User: The target is a ricin B lectin domain-containing protein from Collybiopsis luxurians FD-317 M1, and the binder is an 89-residue minibinder.

Target: MSPPAAGNYYIKNKASGYYVTSDGKDSSSTAVHTTKPNGDLDDKFVFNLRKGDSDQYFISANYSGANVPMCEIIQPGSTVIWTTNGQVFRILDAGPGLYNIRLLGENRFWYDDVASIQPFRTILLNTGRTGDACNWMLQAA

Starting binder: MKEKVVKYKIYLLDPKKNIVPVINGHEFLKDIKDFKKLAEKIAKIHYPDAEIVKAIIGKNEVRLRLKDKKTGKYYLLQAYILTEEELNN

A model of the two together, with the target as the first chain:
Amino acid sequence: MSPPAAGNYYIKNKASGYYVTSDGKDSSSTAVHTTKPNGDLDDKFVFNLRKGDSDQYFISANYSGANVPMCEIIQPGSTVIWTTNGQVFRILDAGPGLYNIRLLGENRFWYDDVASIQPFRTILLNTGRTGDACNWMLQAA
Amino acid sequence: MKEKVVKYKIYLLDPKKNIVPVINGHEFLKDIKDFKKLAEKIAKIHYPDAEIVKAIIGKNEVRLRLKDKKTGKYYLLQAYILTEEELNN
Repeated sequence: MSPPAAGNYYIKNKASGYYVTSDGKDSSSTAVHTTKPNGDLDDKFVFNLRKGDSDQYFISANYSGANVPMCEIIQPGSTVIWTTNGQVFRILDAGPGLYNIRLLGENRFWYDDVASIQPFRTILLNTGRTGDACNWMLQAA
Repeated sequence: MKEKVVKYKIYLLDPKKNIVPVINGHEFLKDIKDFKKLAEKIAKIHYPDAEIVKAIIGKNEVRLRLKDKKTGKYYLLQAYILTEEELNN
């Protein structure tokens, strides 16, 4: 399966059905969340993929004049946070219509912890990529 | 032409001789001849009022010493191209 084209997407977790959202973004170091949209998907659910070579991407909010790349601060965290100084992620084939989102240079993957009942779930990082909690769907926005 | 990933770090050069990390990130580099321009762009984004007071340009590394005209503080920007091992590890 080909890497996704550069462009704007909704990013949906296969296991939870939740979408990555820029809702709750207040500053650098705020965690990136998933949530269930209330009604139609609005601009807070739109993310830009800026493509480098092969499977390398910046992932940023396409929201209200802000183009803030998402990144993970690797010290000491197990999550992905908002920052103005973006970092590259790898978006990898995980089966038909499915992708994994991996750190650059480290074998950890975006993971939506479906055991959590919270309406906003912090995206976690996990060394395994088993099961649909690490599988993401990209829907052109 | 294969795009490369540049990793950059910016440090505050404290008057007490401490080097304090303040910013890090990545950028894409499409053409190696643009590496200095990319480093200058990164510096301008983070410190728009800074002047470049020294530059060291290597094959795979650019270092810029910056003076922020507003605050008088000095910064070191290091930018370097990641190797294939660093990208895939």

Where does the binder sit?

Expert: It covers target strands carrying R50 to D53, Q56 and F58, plus the loops around N85 and L104. The binder's second strand supplies most of the contacts, and its tail reaches target R102 and E106. All structures and outcomes here are computed predictions, untested by experiment. Each round is compared with the baseline, the best design so far.

User: Binder E3, in a loop, only grazes target K51, G52 and D53. What does E3L do?

Expert: It ranks better and becomes the baseline. L3 rests against target G52, although binder F28 loses contact with target Y57. Leucine may suit the exposed glycine backbone, and it removes a negative charge near D53.

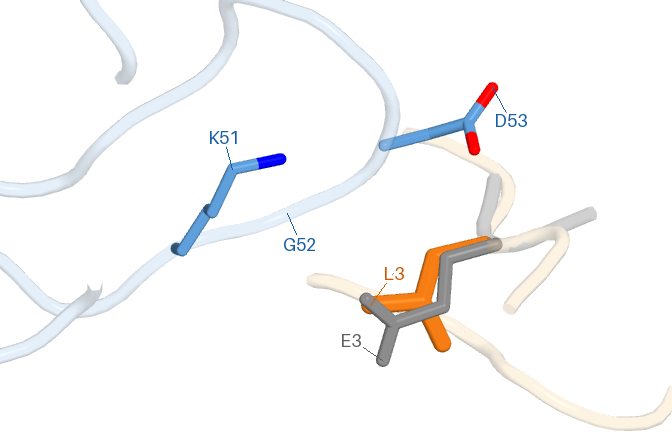
E3L beside target K51, G52 and D53, with the old side chain gray, the new one orange and target residues blue. Here and below, any dashes link polar atoms that lie close in one sampled model; some don't hold up in repeat predictions, and the text doesn't count them.

User: Binder H26 contacts target F58, Q87, V88 and L104, and hydrogen-bonds to the backbones of G86 and V88. How does H26Y fare?

Expert: This mutation ranks worse. Tyrosine keeps the packing but loses the hydrogen bonds, and binder I23 leaves target N85. The longer ring probably cannot reproduce histidine's bonding geometry.

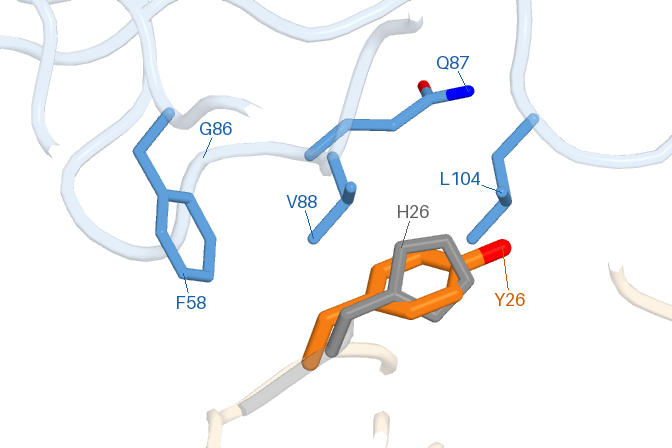
H26Y with target F58, G86, Q87, V88 and L104.

User: In the binder's second helix, L87 leans on target L104. What about L87E?

Expert: The ranking is about the same, so L87 stays. Glutamate only skims target Q56, R90 and L104, while binder N89 gains a backbone hydrogen bond with target G105, perhaps offsetting the lost packing.

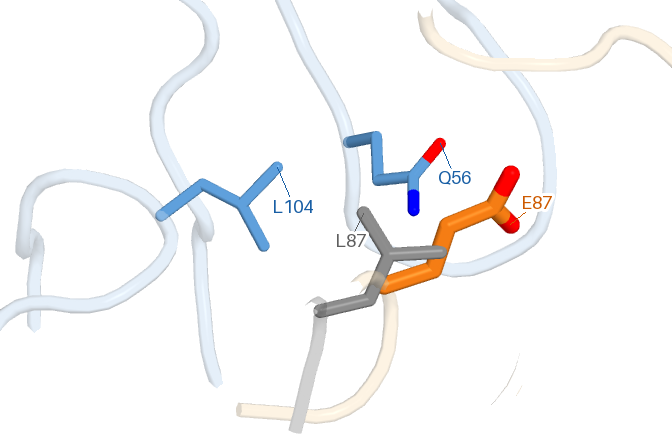
L87E with target Q56 and L104.

User: Binder L3 rests on target G52, and binder L82, also in a loop, brushes target L104. What happens with L3E/L82F?

Expert: The pair ranks worse. Binder F82 and V5 both settle against target L104, and E3 hydrogen-bonds with target D53, but this brings like charges together. Repulsion would fit the first round, though F82's share is not isolated.

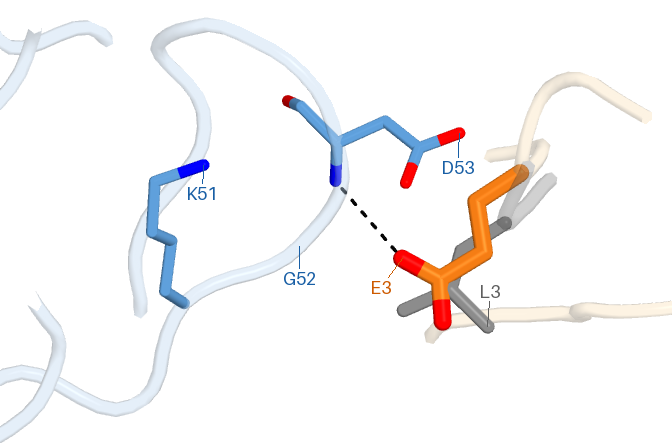
L3E with target K51, G52 and D53.

User: L3I/Y8Q/I23Q changes that same binder leucine and two strand residues: Y8, which grazes target N85, and I23, which lies against it. What is the result?

Expert: It ranks far worse. The binder has no reliable predicted placement, so there are no new contacts to interpret, and no single mutation can be blamed.

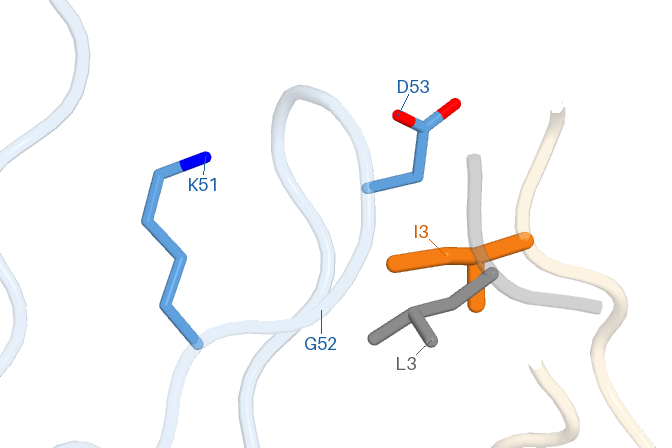
L3I overlaid on the earlier design's pose, near target K51, G52 and D53.

User: Binder E27, on the second strand, forms a salt bridge with target R50, while binder E86, in the second helix, skims target G105. And E27D/E86D?

Expert: That design ranks worse. D27 only brushes target R50 and F58, and D86 remains marginal. Aspartate keeps the charge but is a carbon shorter, so it probably lacks the reach for the bridge.

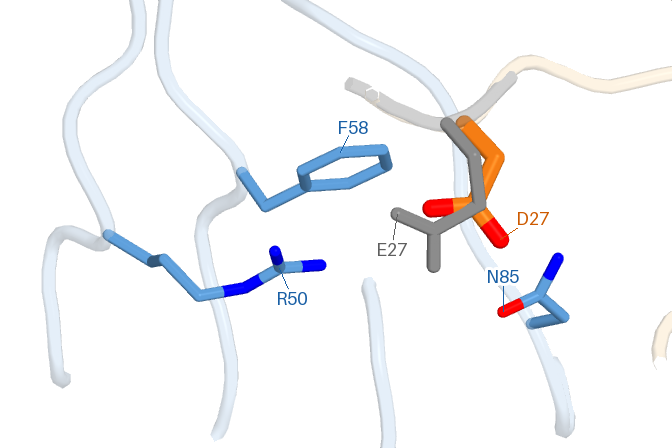
E27D with target R50, F58 and N85.

User: H46, in the binder's first helix, sits against target N85. How does H46N do?

Expert: It ranks better and joins L3 in the baseline. Binder N46 and Y8 now hydrogen-bond to N85, while binder N24 gives up its backbone bond to it. An amide can both donate and accept hydrogen bonds, which plausibly suits this target asparagine.

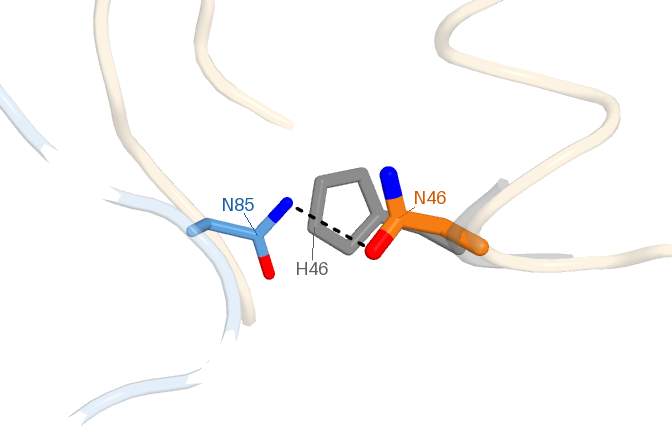
H46N with target N85.

User: Binder N24, on the second strand, now hardly meets target N85, and binder L87 still contacts target L104. What does N24L/L87I give?

Expert: It ranks about level, and neither mutation is kept. L24 lightly touches target I74 and N85, and I87 preserves the contact with L104, so the interface changes little.

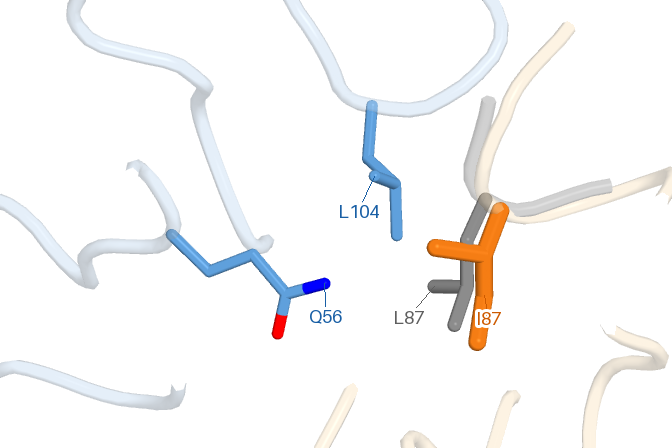
L87I with target Q56 and L104.

User: Binder E27 pairs with target R50, and its neighbor F28 lies across target K51, G52, Q56, F58 and V88. What about E27Q/F28Y?

Expert: The variant ranks far worse, and its position on the target is uncertain. Glutamine removes the bridging charge, while tyrosine adds a hydroxyl to a closely surrounded ring. Either or both could be responsible.

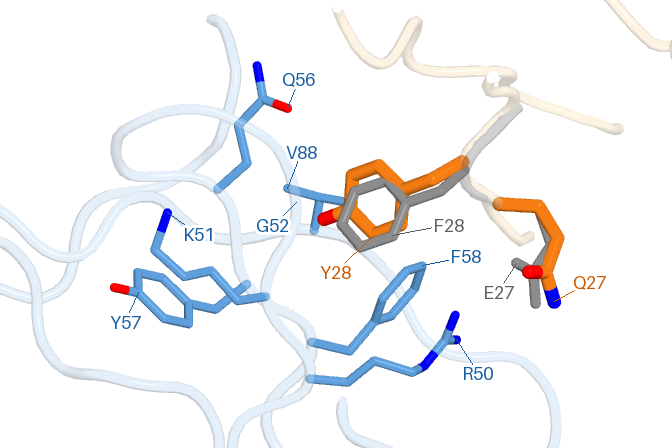
E27Q/F28Y overlaid on the earlier design's pose, near target R50, G52, Q56, F58 and V88.

User: Binder Y8 and N46 hydrogen-bond to target N85, and E27 bridges to target R50. How does Y8A/E27A/N46T compare?

Expert: It ranks far worse, with no dependable model of the complex. The alanines delete polar groups and threonine replaces the amide, so the binder may lose its hold on N85 and R50 together.

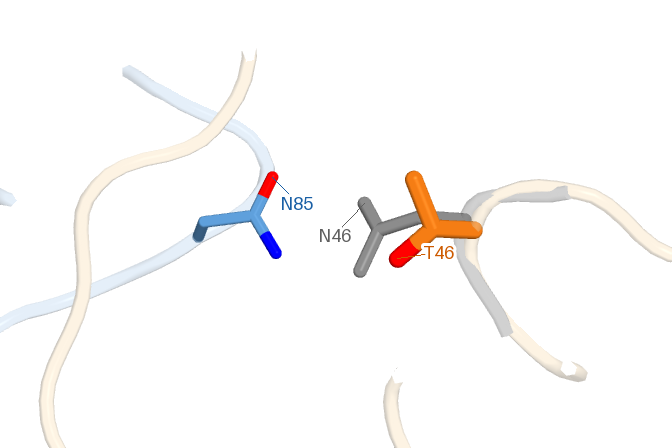
N46T overlaid on the earlier design's pose, near target N85.

User: Back at binder L87, which rests on target L104, what does L87Y do?

Expert: Tyrosine ranks worse. It hydrogen-bonds to target D55 and contacts Q56, R90 and L104, while binder L3 and L82 gain packing against target D53 and L104, respectively. These added contacts do not explain the decline.

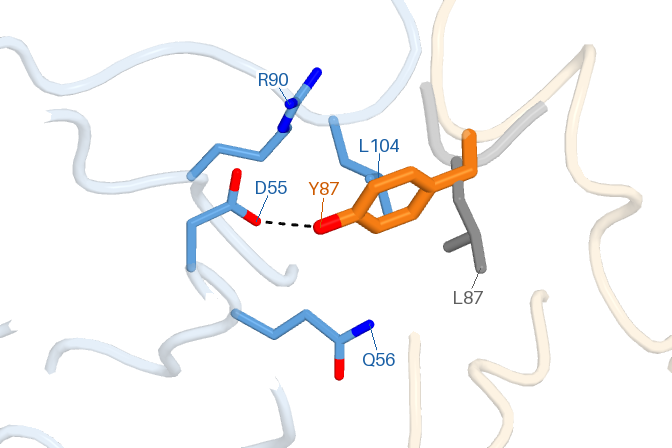
L87Y with target D55, Q56, R90 and L104.

User: And E27R, at the binder's salt bridge with target R50?

Expert: It ranks worse. The bridge disappears, and R27 only grazes target F58, T84 and G86. Binder Y8, N88 and N89 gain contacts, but F28 loses target Q56 and L87 loses target L104. A positive side chain is likely a poor partner for R50.

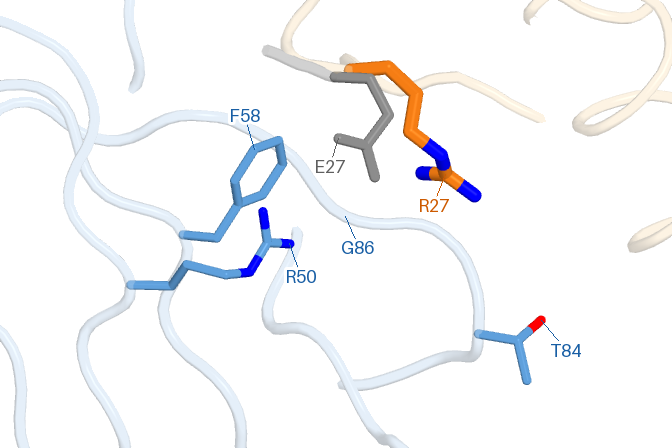
E27R with target R50, F58, T84 and G86.

User: How about L87F, where the binder's leucine meets target L104?

Expert: Phenylalanine ranks worse, although it still lies against L104. The contacts offer no clear cause, but neither aromatic ring tried here is favored.

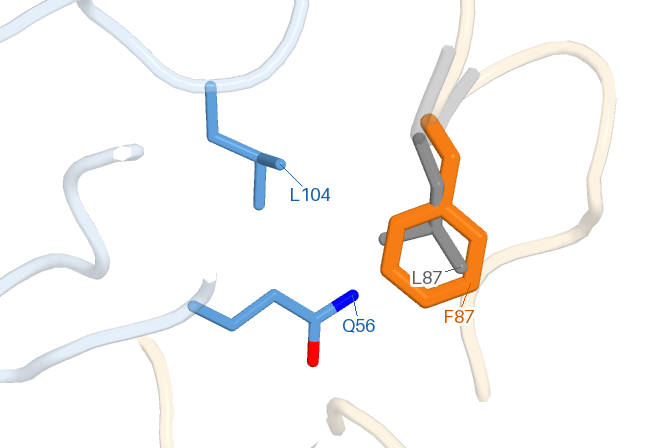
L87F with target Q56 and L104.

User: Binder V5, on the first strand, skims target Q56, V88 and L104. Binder N24 brushes target N85, and N88, in the second helix, brushes target R90. What comes of V5L/N24R/N88E?

Expert: The combination ranks worse. L5 fits against target V88 and L104, while R24 and E88 stay peripheral, with no salt bridge to R90. The contacts do not reveal which mutation is costly.

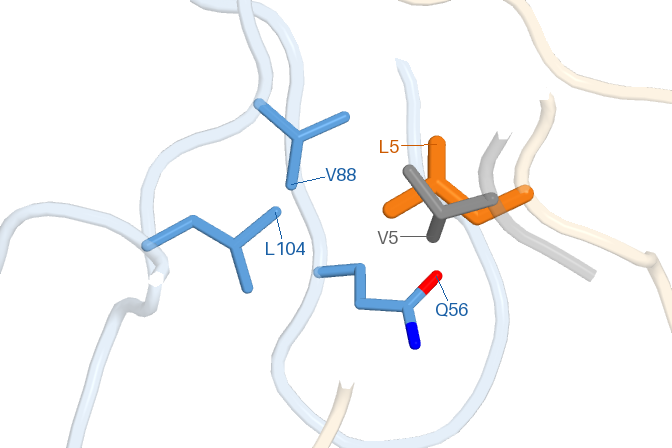
V5L with target Q56, V88 and L104.

User: Binder F28 covers target K51, G52, Q56, F58 and V88. What is predicted for F28D?

Expert: It ranks far worse, and the binder cannot be placed with confidence. Aspartate probably fails because it swaps a broad nonpolar ring for a small charged group beside hydrophobic F58 and V88.

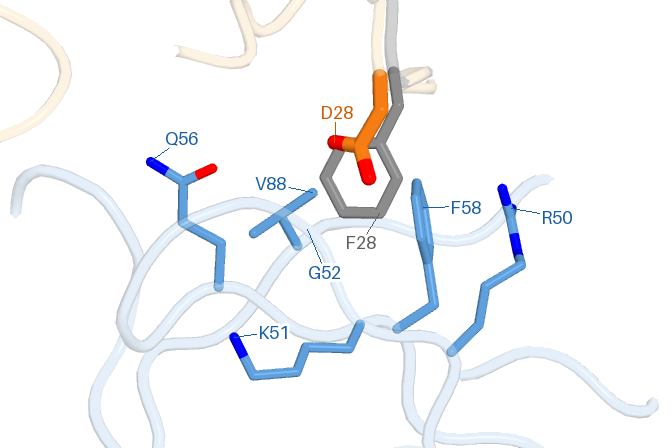
F28D overlaid on the earlier design's pose, near target K51, G52, Q56, F58 and V88.

User: Binder V5 makes only slight contact with target Q56, V88 and L104. What about V5F?

Expert: This ranks far worse, leaving no trustworthy arrangement to inspect. The ring may be too bulky for the space, disturbing either the interface or the binder's own fold.

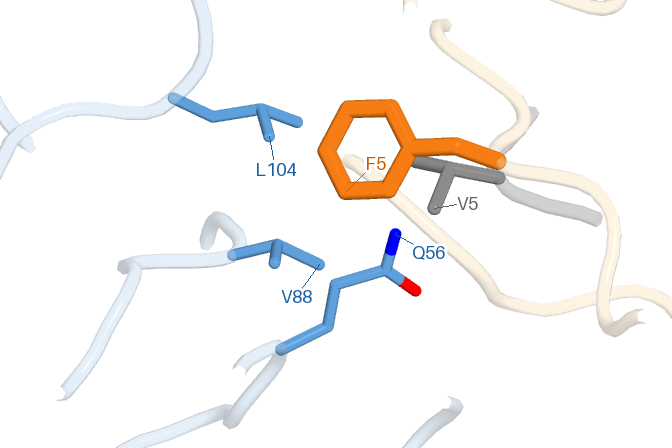
V5F overlaid on the earlier design's pose, near target Q56, V88 and L104.

User: With binder N24 grazing target N85 and binder L87 against target L104, how does N24L/L87E fare?

Expert: It ranks better, and both mutations enter the baseline. L24 lightly touches target I74, P76, N85 and Q87, and E87 skims target Q56 and L104. Elsewhere, binder L3 gains packing with target D53 and V5 with target L104, while the binder's N88 backbone hydrogen-bonds to target R90. Both mutations appeared earlier in rounds that ranked level, so the gain may depend on their combination or context, perhaps through a small shift in seating.

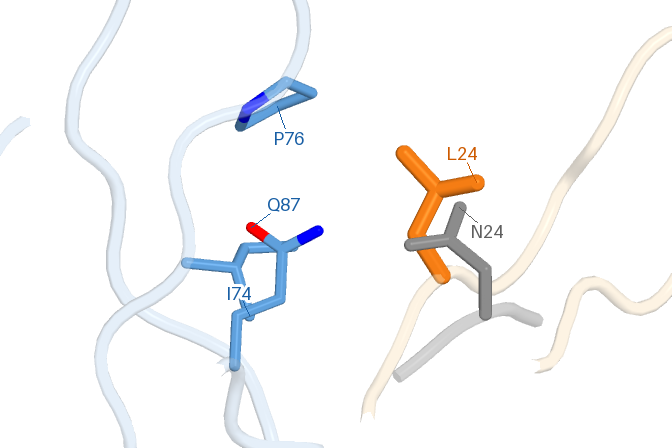
N24L with target I74, P76 and Q87.

User: Binder I23 contacts target N85, and F28 now covers target K51, G52, F58 and V88. The binder's terminal N89 makes backbone hydrogen bonds with target R102 and G105. What does I23Q/F28M/N89Y do?

Expert: It ranks far worse. Q23 adds a hydrogen bond to N85, but M28 loses K51, and Y89 keeps G105 while losing R102. The salt bridge from binder E27 to target R50 also breaks. These losses plausibly outweigh the gain, though the mutations' effects cannot be separated.

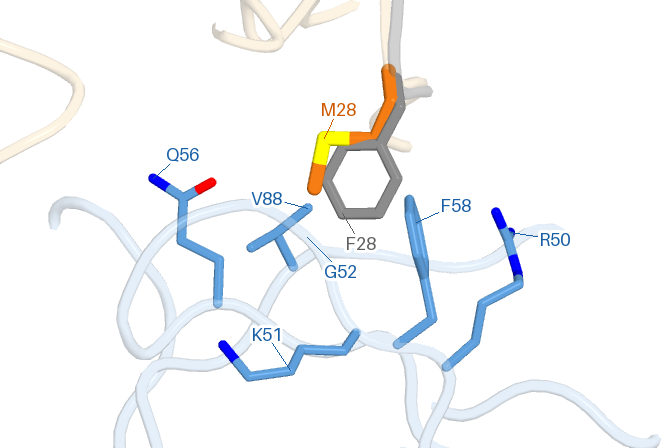
F28M with target R50, K51, G52, Q56, F58 and V88.

User: Binder I23 lies against target N85, while I45 in the binder's first helix and Y80 on its fifth strand have no lasting target contact. What about I23V/I45F/Y80K?

Expert: The trio ranks better and becomes the baseline. V23 keeps the N85 contact, F45 just reaches target T84 and N85, and K80 still makes no consistent contact. The interface changes too little to explain the gain, which might arise within the binder itself.

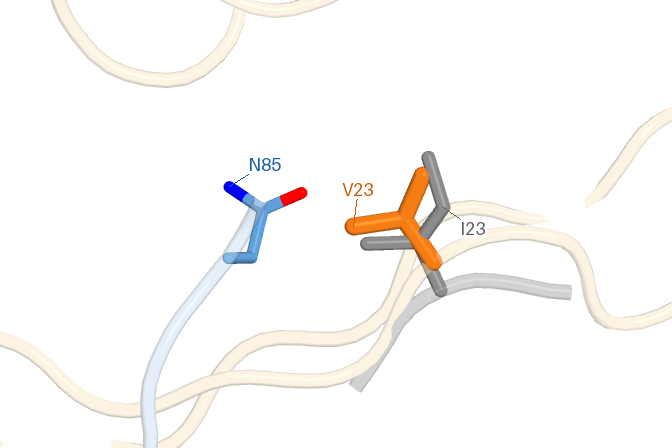
I23V with target N85.

User: Which design is best overall?

Expert: The one carrying E3L/I23V/N24L/I45F/H46N/Y80K/L87E. It ranks far better than the start, and its interface is predicted with confidence.

Final binder: MKLKVVKYKIYLLDPKKNIVPVVLGHEFLKDIKDFKKLAEKIAKFNYPDAEIVKAIIGKNEVRLRLKDKKTGKYYLLQAKILTEEEENN

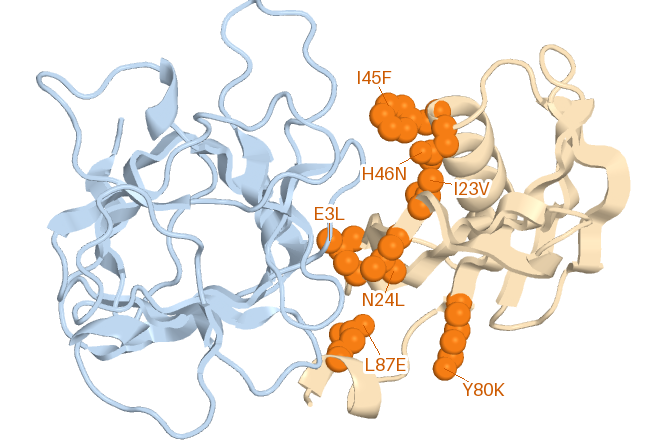
The whole final complex, with the target pale blue, the binder pale orange and side chains that differ from the start as orange spheres.

User: What does this target want from a binder?

Expert: The predictions favor keeping the core of the binder's second strand. Histidine at 26 hydrogen-bonds with the target backbone at G86 and V88, glutamate at 27 has the charge and length to reach target R50, and phenylalanine at 28 covers the patch around target G52, F58 and V88.

Around target N85, they favor asparagine over histidine at binder position 46, although in the final model the hydrogen bond comes from binder Y8, with V23 packed alongside. Modest aliphatic side chains suit the edges: binder L3 against target G52 and D53, V5 against target L104, and L24 against target P76 and Q87. At the binder's tail, E87, favored only alongside L24, ends up hydrogen-bonding to target Q56 and resting on L104, while N89 makes backbone bonds with target R102, G105 and E106.

In the binder, the predictions disfavor glutamate at 3, aspartate at 28, aromatic rings at 5 or 87, tyrosine at 26, and changes that break the salt bridge from 27. Extra contacts alone do not ensure a better rank, and every design that improves on its baseline keeps H26, E27 and F28.